# Antibody substitutions against a Methylogaea oryzae TRAM domain protein

The target is a TRAM domain-containing protein from Methylogaea oryzae.

Target sequence: MAQLTERPEMGTRIRVIAAGKYQGWTGYVAGPSYIPGEEAYVKVRVSKSAASGLQEIKVAWAAGLEKLEEAR

The site combines strand residues Tyr41 and Gln55 to Ala60 with loops bearing Ala18 to Tyr22, Ile35 to Glu38, Ala40 and Ala63.

The binder is an antibody Fv. Its residues are marked HC (heavy chain) or LC (light chain) and numbered sequentially along each chain; unmarked residues are the target's.

Starting design: VH: EVQLQQSGPGLVKPSQTLSLTCAISGDSVSSSSISWNWIRQSPSRGLEWLGRTYYRSRWHNDYAVSVKSRITINPDTSKNQFSLQLNSVTPEDTAVYYCARGIELVGLNGEYIVIDVWGQGTMVTVSS VL: QAVVTQPASVSGSPGQSITISCTGTSSVLGPHTPVSWYQQHPGKAPKLIIYENNRRPSGISYRFSGSKSGNTASLTISGLQAEDEANYYCSSYNGKISFGGGTKVTVL

Computed backbone of the complex, before any changes:
């Protein structure tokens, strides 16, 4: 199970595992979701491939993200 | 805090174009993960989503099938606003019109939109 | 015509619990389609009270709870109070936003 047990910190590298358009996209945590009183979502910047641009989305981190190992 | 302020005429004659504007404060019309929606409400049809505009690498529009042939929703980045134009109106278009901010969320089962901020509403009557 | 069906009205006495149903086809309100609920007092814009079936935005009373099973979502208001008298709308998203026909809640 790739489920995170706590809200990931800014800069954490992640893959989107939530179903839908962004599934499999990779990127990093860019900050809190800014949904008042809601800790279940984080803002991430992700792309489909290295050649495409980053998109900023709000994702349920516990069920929708998995952490990637640090890479250069 | 995000606030939406609507403006536009409340009386429109049949066959004319209904035009409304929504001014945004506390957010940007081009904000990521945000869509800008028009929703109307009448006693006979209740709440009815009309469409949205949003920025994802370029501007996109999605419109309800019921009005798709008559509706245009445009952003105005210089004024931080978005507008509604509904052509060829009839008395069936009489309603309270709301602009609304939609937040795109990616949950376990995919993307969805939640409407978290609504404008004050504009009563539009279509009558001779 | 509403694609999502709600009862026209529900009533209860102060302190009681009431439940409002919201039902649709699998294409509009299937098992994996998230549901939101909006409260609207007369003369005012709707207000978000529940999203993603059962999550409460900040500032929404714990008396409001939501659930979903199959093609049916439910809103429960416990400890009914006079200020809960309003119209309640469910909403679903499947590329487009759909609203139920609304339920008028009357507090007796």
């Amino acid at each position: 199970m790739a489920q995170l047990t706590e809200r990931p910190e800014m800069g954490t590298r992640i893959r989107v595992i939530a179903a839908g358009k962004y599934q499999g996209w990779t990127g990093y945590v860019a900050g809190p979701s800014y949904i008042p009183g809601e800790e279940a979502y984080v803002k991430v910047r992700v792309s489909k491939s290295a050649a495409s641009g980053l998109q900023e989305i709000k994702v349920a981190w516990a069920a929708g993200l998995e952490k990637l190992e640090e890479a250069r | 805090e995000v606030q939406l302020q609507q403006s536009g005429p409340g009386l429109v004659k049949p066959s004319q174009t209904l035009s409304l504007t929504c001014a945004i404060s506390g957010d940007s019309v081009s904000s990521s993960s945000i869509s800008w929606n028009w929703i109307r409400q009448s006693p006979s049809r209740g709440l009815e989503w009309l469409g949205r505009t949003y920025y994802r690498s370029r501007w996109h529009n999605d419109y309800a099938v019921s009005v798709k042939s008559r509706i245009t929703i445009n952003p105005d980045t210089s004024k931080n606003q978005f507008s509604l134009q509904l052509n060829s109106v009839t008395p069936e278009d009489t309603a309270v019109y709301y602009c609304a901010r939609g937040i795109e969320l990616v949950g376990l089962n995919g993307e969805y939109i939640v409407i978290d901020v609504w404008g004050q509403g504009t009563m539009v009557t279509v009558s001779s | 015509q509403a694609v999502v069906t709600q009862p026209a009205s529900v009533s209860g006495s102060p302190g009681q619990s009431i439940t409002i149903s919201c039902t649709g086809t699998s294409s509009v309100l299937g098992p994996h389609t998230p549901v939101s609920w909006y409260q609207q007092h007369p003369g005012k814009a709707p207000k978000l009270i529940i999203y993603e079936n059962n999550r409460r935005p900040s500032g929404i009373s714990y008396r409001f709870s939501g659930s979903k099973s199959g093609n049916t979502a439910s809103l429960t208001i416990s400890g009914l109070q006079a200020e809960d008298e309003a119209n309640y709308y469910c909403s679903s998203y499947n590329g487009k936003i759909s609203f139920g026909g609304g339920t008028k809640v009357t507090v007796l």

All structures and outcomes here come from comparing computed models, not from measurement. Each trial modifies the working design, the best so far, and is judged against it.

## HC L105F/G110E

HC Leu105 packs against Ile35, Tyr41 and Lys58, and HC Gly110 makes a backbone hydrogen bond with Ala19. Can I order L105F/G110E without risking binding?

Prediction: No, binding likely drops sharply, and no reliable pose emerges. Either larger side chain may crowd the CDR-H3 loop against the target.

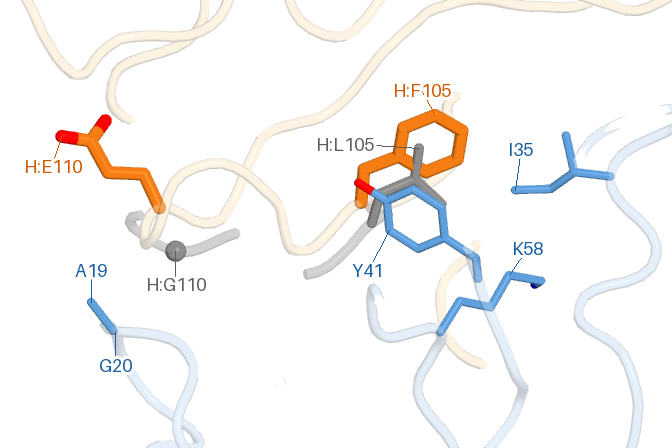
HC L105F/G110E overlaid on the earlier pose near Ala19, Ile35 and Tyr41, with old side chains gray, new ones orange and target residues blue. The close-ups each come from a single predicted structure, whose polar contacts are dashed; only those that persist from model to model count as bonds in the text.

## HC S33K/LC Y51I

HC Ser33 hydrogen-bonds to the Glu56 backbone, and framework residue LC Tyr51 to Glu38. Would S33K/Y51I hurt binding?

Prediction: Yes, it should hurt badly. The model cannot place the antibody with confidence, perhaps because both hydrogen-bonding hydroxyls are gone.

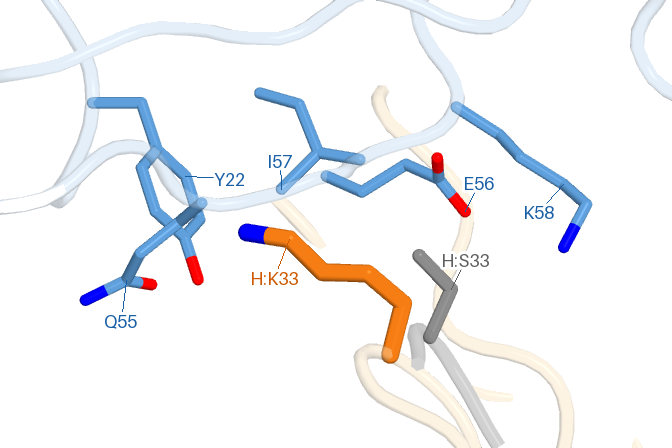
HC S33K overlaid on the earlier pose near Gln55, Glu56 and Ile57.

## HC G107E/E111W

HC Gly107 grazes Ala18, Ala19, Tyr41 and Ala60. HC Glu111 lies against Gly20, Lys21 and Tyr22, hydrogen-bonding to the Lys21 backbone. Does G107E/E111W reduce the antibody's hold?

Prediction: Yes, the expected hold is greatly reduced, and the pose becomes uncertain. Glutamate may not fit where glycine sits, and tryptophan cannot accept the same hydrogen bond.

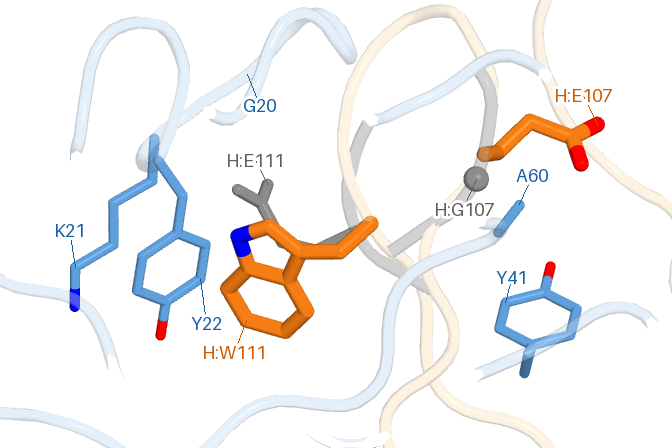
HC G107E/E111W overlaid on the earlier pose near Lys21, Tyr22 and Ala60.

## HC G107L/G110W

HC Gly107 and HC Gly110 both lie by Ala19, the latter bonded through its backbone. How does G107L/G110W affect recognition?

Prediction: Recognition suffers severely, with no dependable pose. Glycine permits tight turns and close approach, which bulky residues plausibly prevent.

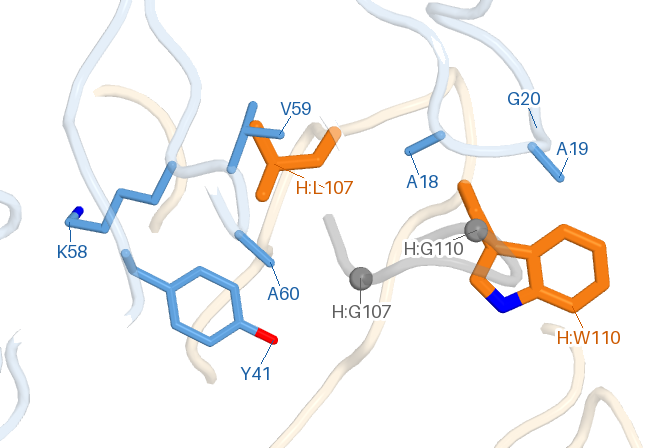
HC G107L/G110W overlaid on the earlier pose near Ala18, Ala19 and Gly20.

## HC N109Y/Y112F

In CDR-H3, HC Asn109 brushes Ala19, and HC Tyr112 hydrogen-bonds to Tyr41. How would you characterise the effect of N109Y/Y112F?

Prediction: Strongly favourable: modelled binding improves greatly, and this becomes the working design. HC Tyr109 still only brushes Ala19, while HC Phe112, lacking the hydroxyl, just grazes Tyr41. These contacts do not explain the gain, and neither substitution can be credited alone.

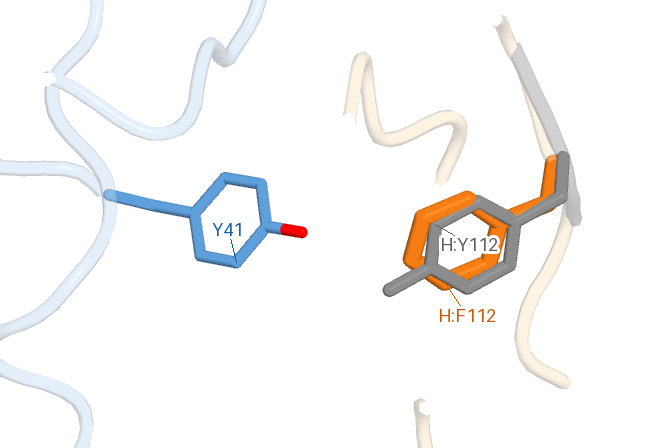
HC Y112F beside Tyr41.

## HC S32T/Y109K

HC Ser32, in CDR-H1, hydrogen-bonds to Glu56, and HC Tyr109 lightly touches Ala19. Is S32T/Y109K safe to order?

Prediction: No, binding likely falls steeply. HC Thr32 keeps a hydroxyl but only skims Glu56, and HC Lys109 stays marginal at Ala19. The lost hydrogen bond may matter, as may the lost aromatic ring.

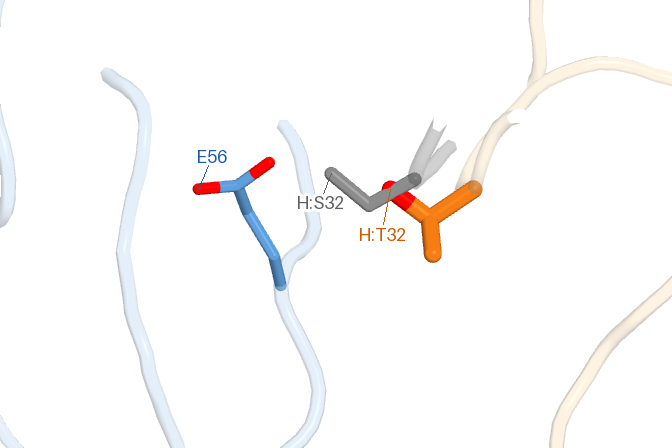
HC S32T beside Glu56.

## HC L108I/LC E52Y

HC Leu108 packs on Ala63 and bonds backbone to backbone with Ala19. LC Glu52, in CDR-L2, hydrogen-bonds to Tyr41. Would L108I/E52Y harm how the antibody sticks?

Prediction: Yes, it is predicted to do great harm, leaving no trustworthy pose. Isoleucine's branch near the backbone may strain the loop, or tyrosine may be too large beside Tyr41.

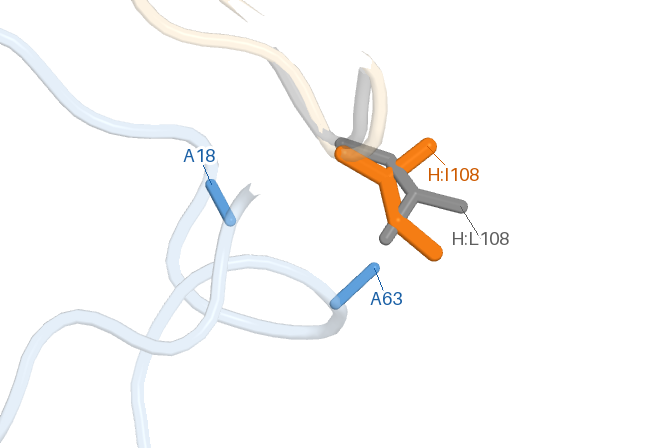
HC L108I near Ala18 and Ala63.

## HC S32G/LC P57T

HC Ser32 hydrogen-bonds to Glu56, and LC Pro57 grazes Pro36. Does S32G/P57T loosen the hold?

Prediction: Yes, the modelled hold is much weaker. HC Gly32 scarcely reaches Glu56, and LC Thr57 makes no lasting contact. Losing serine's hydroxyl or proline's rigidity could be responsible.

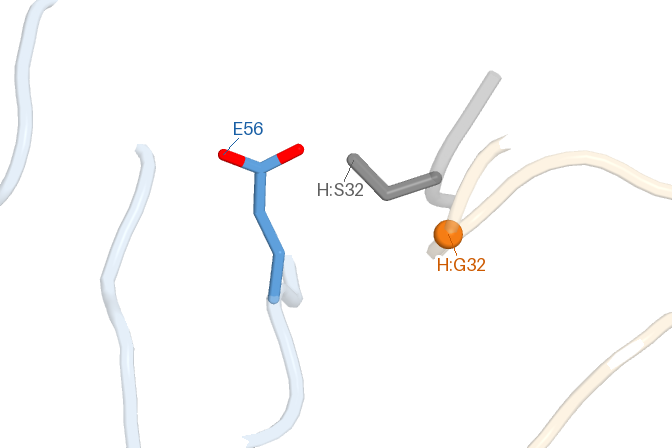
HC S32G beside Glu56.

## HC S32K/I103M

Alongside the bond from HC Ser32 to Glu56, HC Ile103 packs against Ile35 and Lys58. What does S32K/I103M do to recognition?

Prediction: Recognition suffers. HC Lys32 rests against Glu56 without forming a salt bridge, and HC Met103 keeps Ile35 but loses Lys58. Opposite charge alone seems not to make up for the lost contacts.

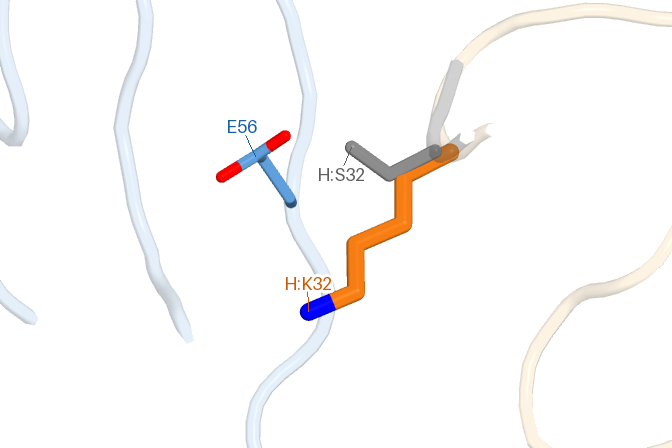
HC S32K beside Glu56.

## HC R56D/L108K

HC Arg56, in CDR-H2, has no stable target contact, while HC Leu108 engages Ala19 and Ala63. Is R56D/L108K favourable, unfavourable or neutral?

Prediction: Favourable: computed binding improves, and both substitutions join the working design. HC Asp56 forms a salt bridge with Lys21 and a hydrogen bond with Gln55. HC Lys108 preserves leucine's contacts, and LC Tyr51 gains packing on Glu38. Placing negative charge near Lys21 is a plausible cause, though it is not tested alone.

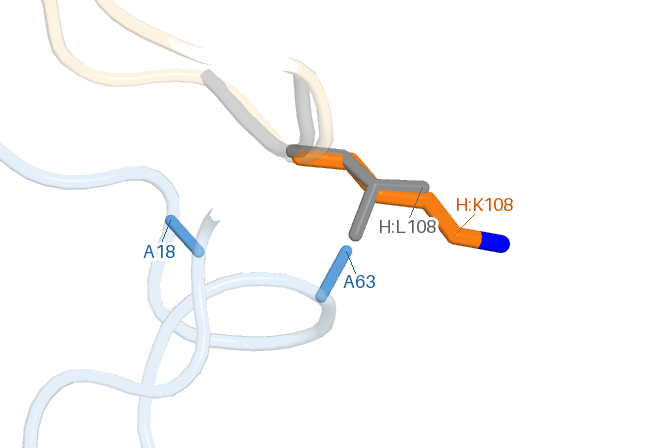
HC L108K near Ala18 and Ala63.

## HC I103M/L105D

HC Ile103 and HC Leu105 both lean on Lys58, and the leucine also covers Ile35 and Tyr41. Can I order I103M/L105D without worry?

Prediction: No, binding should drop heavily, and the model settles on no convincing pose. Burying aspartate's charge in a largely nonpolar patch is probably costly, though methionine may contribute.

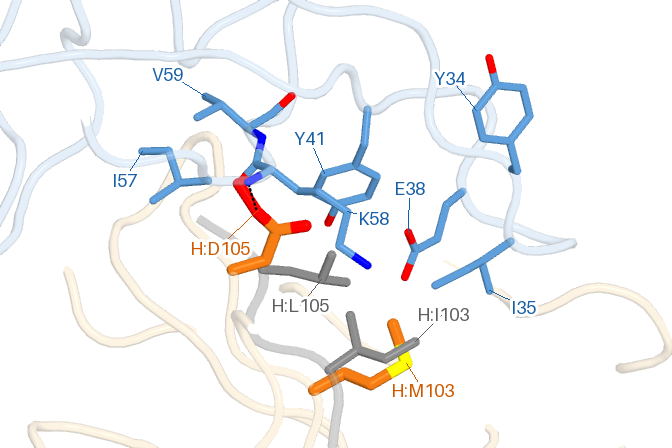
HC I103M/L105D near Ile35, Tyr41 and Lys58.

## HC G110Y/LC S58Y

HC Gly110 bonds to the Ala19 backbone, and LC Ser58 skims Pro36 and Gly37. Would G110Y/S58Y hurt binding?

Prediction: Yes, severely, and the predicted placement becomes unreliable. An aromatic ring may find too little room at either position.

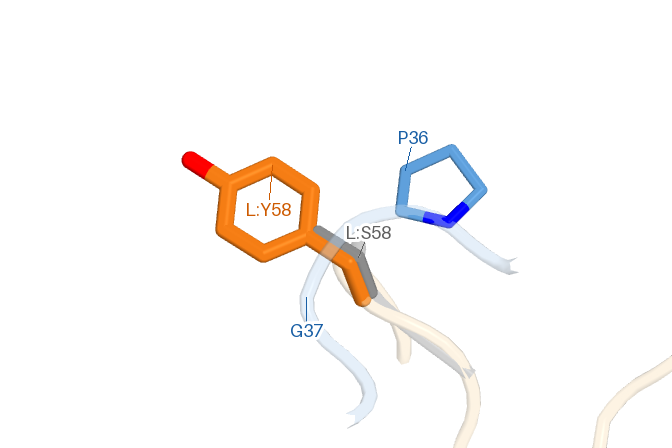
LC S58Y overlaid on the earlier pose near Pro36 and Gly37.

## HC K108P/E111Y

HC Lys108 contacts Ala19 and Ala63, while HC Glu111 lies along Gly20 to Tyr22. Does K108P/E111Y weaken the hold?

Prediction: Yes, the expected hold is far weaker. HC Pro108 retains its contacts and LC Glu52 gains packing on Tyr41, but HC Tyr111 no longer engages the target steadily. That suggests the glutamate is the main loss.

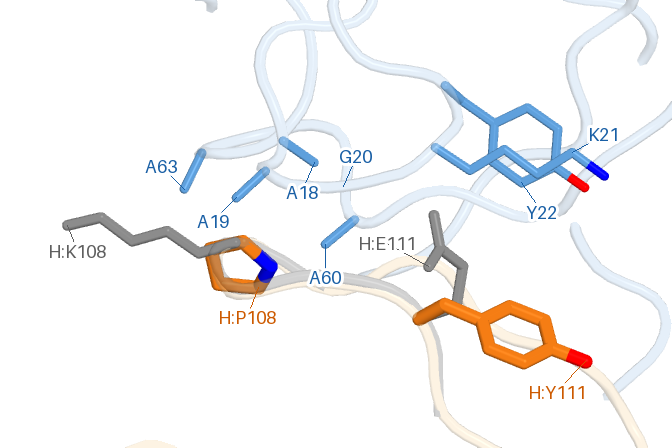
HC K108P/E111Y near Ala19, Lys21, Tyr22 and Ala63.

## HC K108D/G110E

HC Lys108 and HC Gly110 each hydrogen-bond to the Ala19 backbone. How does recognition fare with K108D/G110E?

Prediction: Recognition suffers greatly. HC Asp108 still packs on Ala63, but both backbone bonds vanish, and HC Glu110 only grazes Ala19. Losing glycine, or adding acids close to HC Glu111, may reshape the turn.

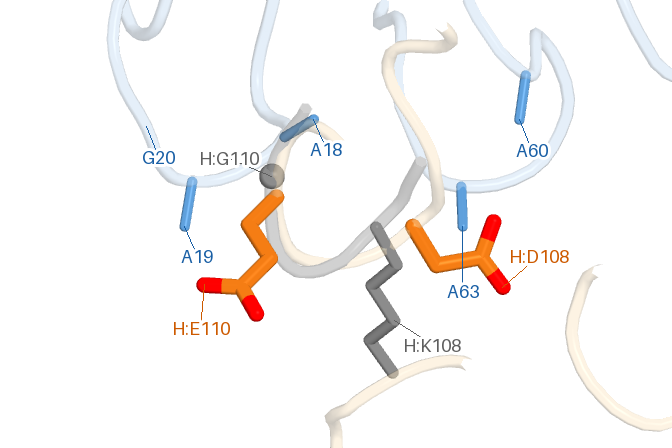
HC K108D/G110E near Ala19, Gly20 and Ala63.

## HC V106L/G110N

HC Val106 packs against Tyr22, Ile57 and Val59, its backbone pairing with Lys58 and Ala60. HC Gly110 bonds to Ala19. How would you characterise V106L/G110N?

Prediction: Strongly unfavourable: modelled binding is much poorer. HC Leu106 keeps the backbone pairing but trades Ile57 for Ala18. HC Asn110 disengages, and HC Glu111 loses Gly20 and Lys21. The loop appears to shift, and new packing (HC Ile34 on Tyr34, HC Phe112 and LC Glu52 on Tyr41) does not compensate.

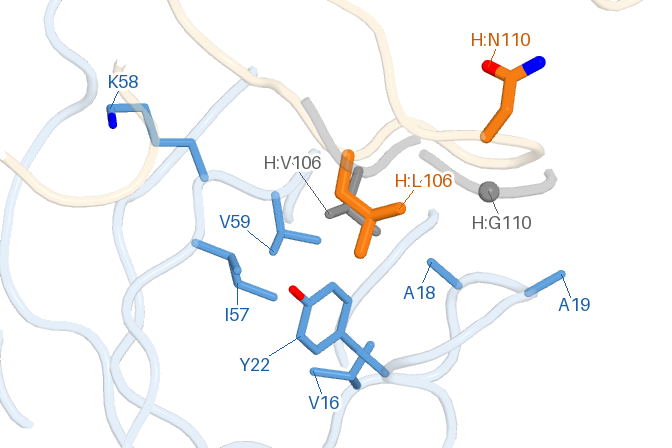
HC V106L/G110N near Ala18, Ala19, Tyr22 and Ile57.

## HC S33R/V106R

HC Ser33 bonds to the Glu56 backbone, and HC Val106 sits among Tyr22, Ile57 and Val59. Could I order S33R/V106R and keep binding?

Prediction: No, binding likely plummets, and no credible pose remains. Long, charged arginine seems ill suited to either a close backbone contact or a hydrophobic pocket.

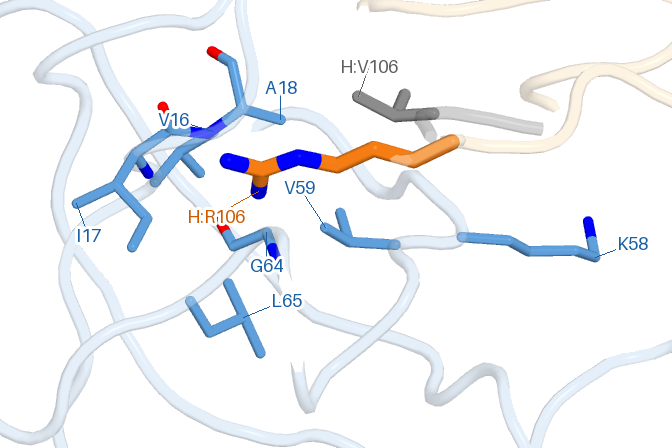
HC V106R overlaid on the earlier pose near Ala18, Lys58 and Val59.

## What the target wants

The best design carries HC R56D/L108K/N109Y/Y112F. It is predicted to bind far better than the start, with a confidently modelled interface.

Final design: VH: EVQLQQSGPGLVKPSQTLSLTCAISGDSVSSSSISWNWIRQSPSRGLEWLGRTYYDSRWHNDYAVSVKSRITINPDTSKNQFSLQLNSVTPEDTAVYYCARGIELVGKYGEFIVIDVWGQGTMVTVSS VL: QAVVTQPASVSGSPGQSITISCTGTSSVLGPHTPVSWYQQHPGKAPKLIIYENNRRPSGISYRFSGSKSGNTASLTISGLQAEDEANYYCSSYNGKISFGGGTKVTVL

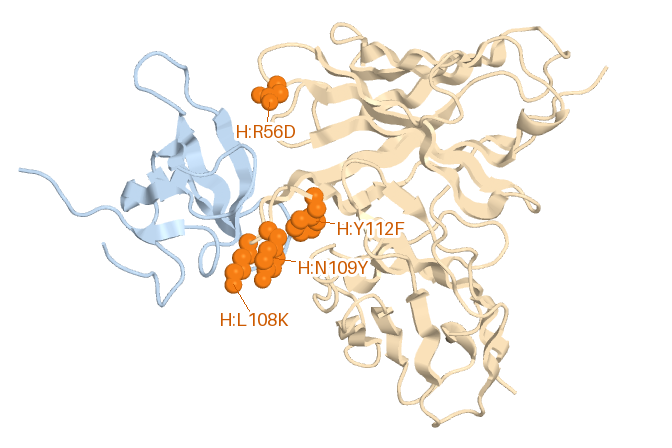
The final complex, with the target pale blue, the binder pale orange and changed side chains as orange spheres.

Because every trial pairs substitutions, preferences at single positions are inferences. The predictions favour a CDR-H3 whose backbone pairs with Lys58, Ala60 and Ala19. They favour aliphatic side chains at HC Ile103, HC Leu105 and HC Val106, covering Ile35, Tyr41, Tyr22 and the strand from Ile57 to Val59. HC Gly107 and HC Gly110 are best left as glycines. HC position 108 accepts leucine or lysine, and HC Tyr109 with HC Phe112 is favoured for reasons the contacts leave unclear.

Around this core, the models favour acidic HC Asp56 and HC Glu111 near Lys21, HC Ser33 at the Glu56 backbone, LC Glu52 at Tyr41, and LC Tyr51 and LC Arg55 at Glu38, the arginine forming a salt bridge. HC Ser32 is also worth keeping, although its bond to Glu56 is not among the final contacts.

The changes to avoid are side chains at the loop's glycines, charge at HC positions 105 and 106, aromatics at HC position 111, and long basic residues at HC position 33.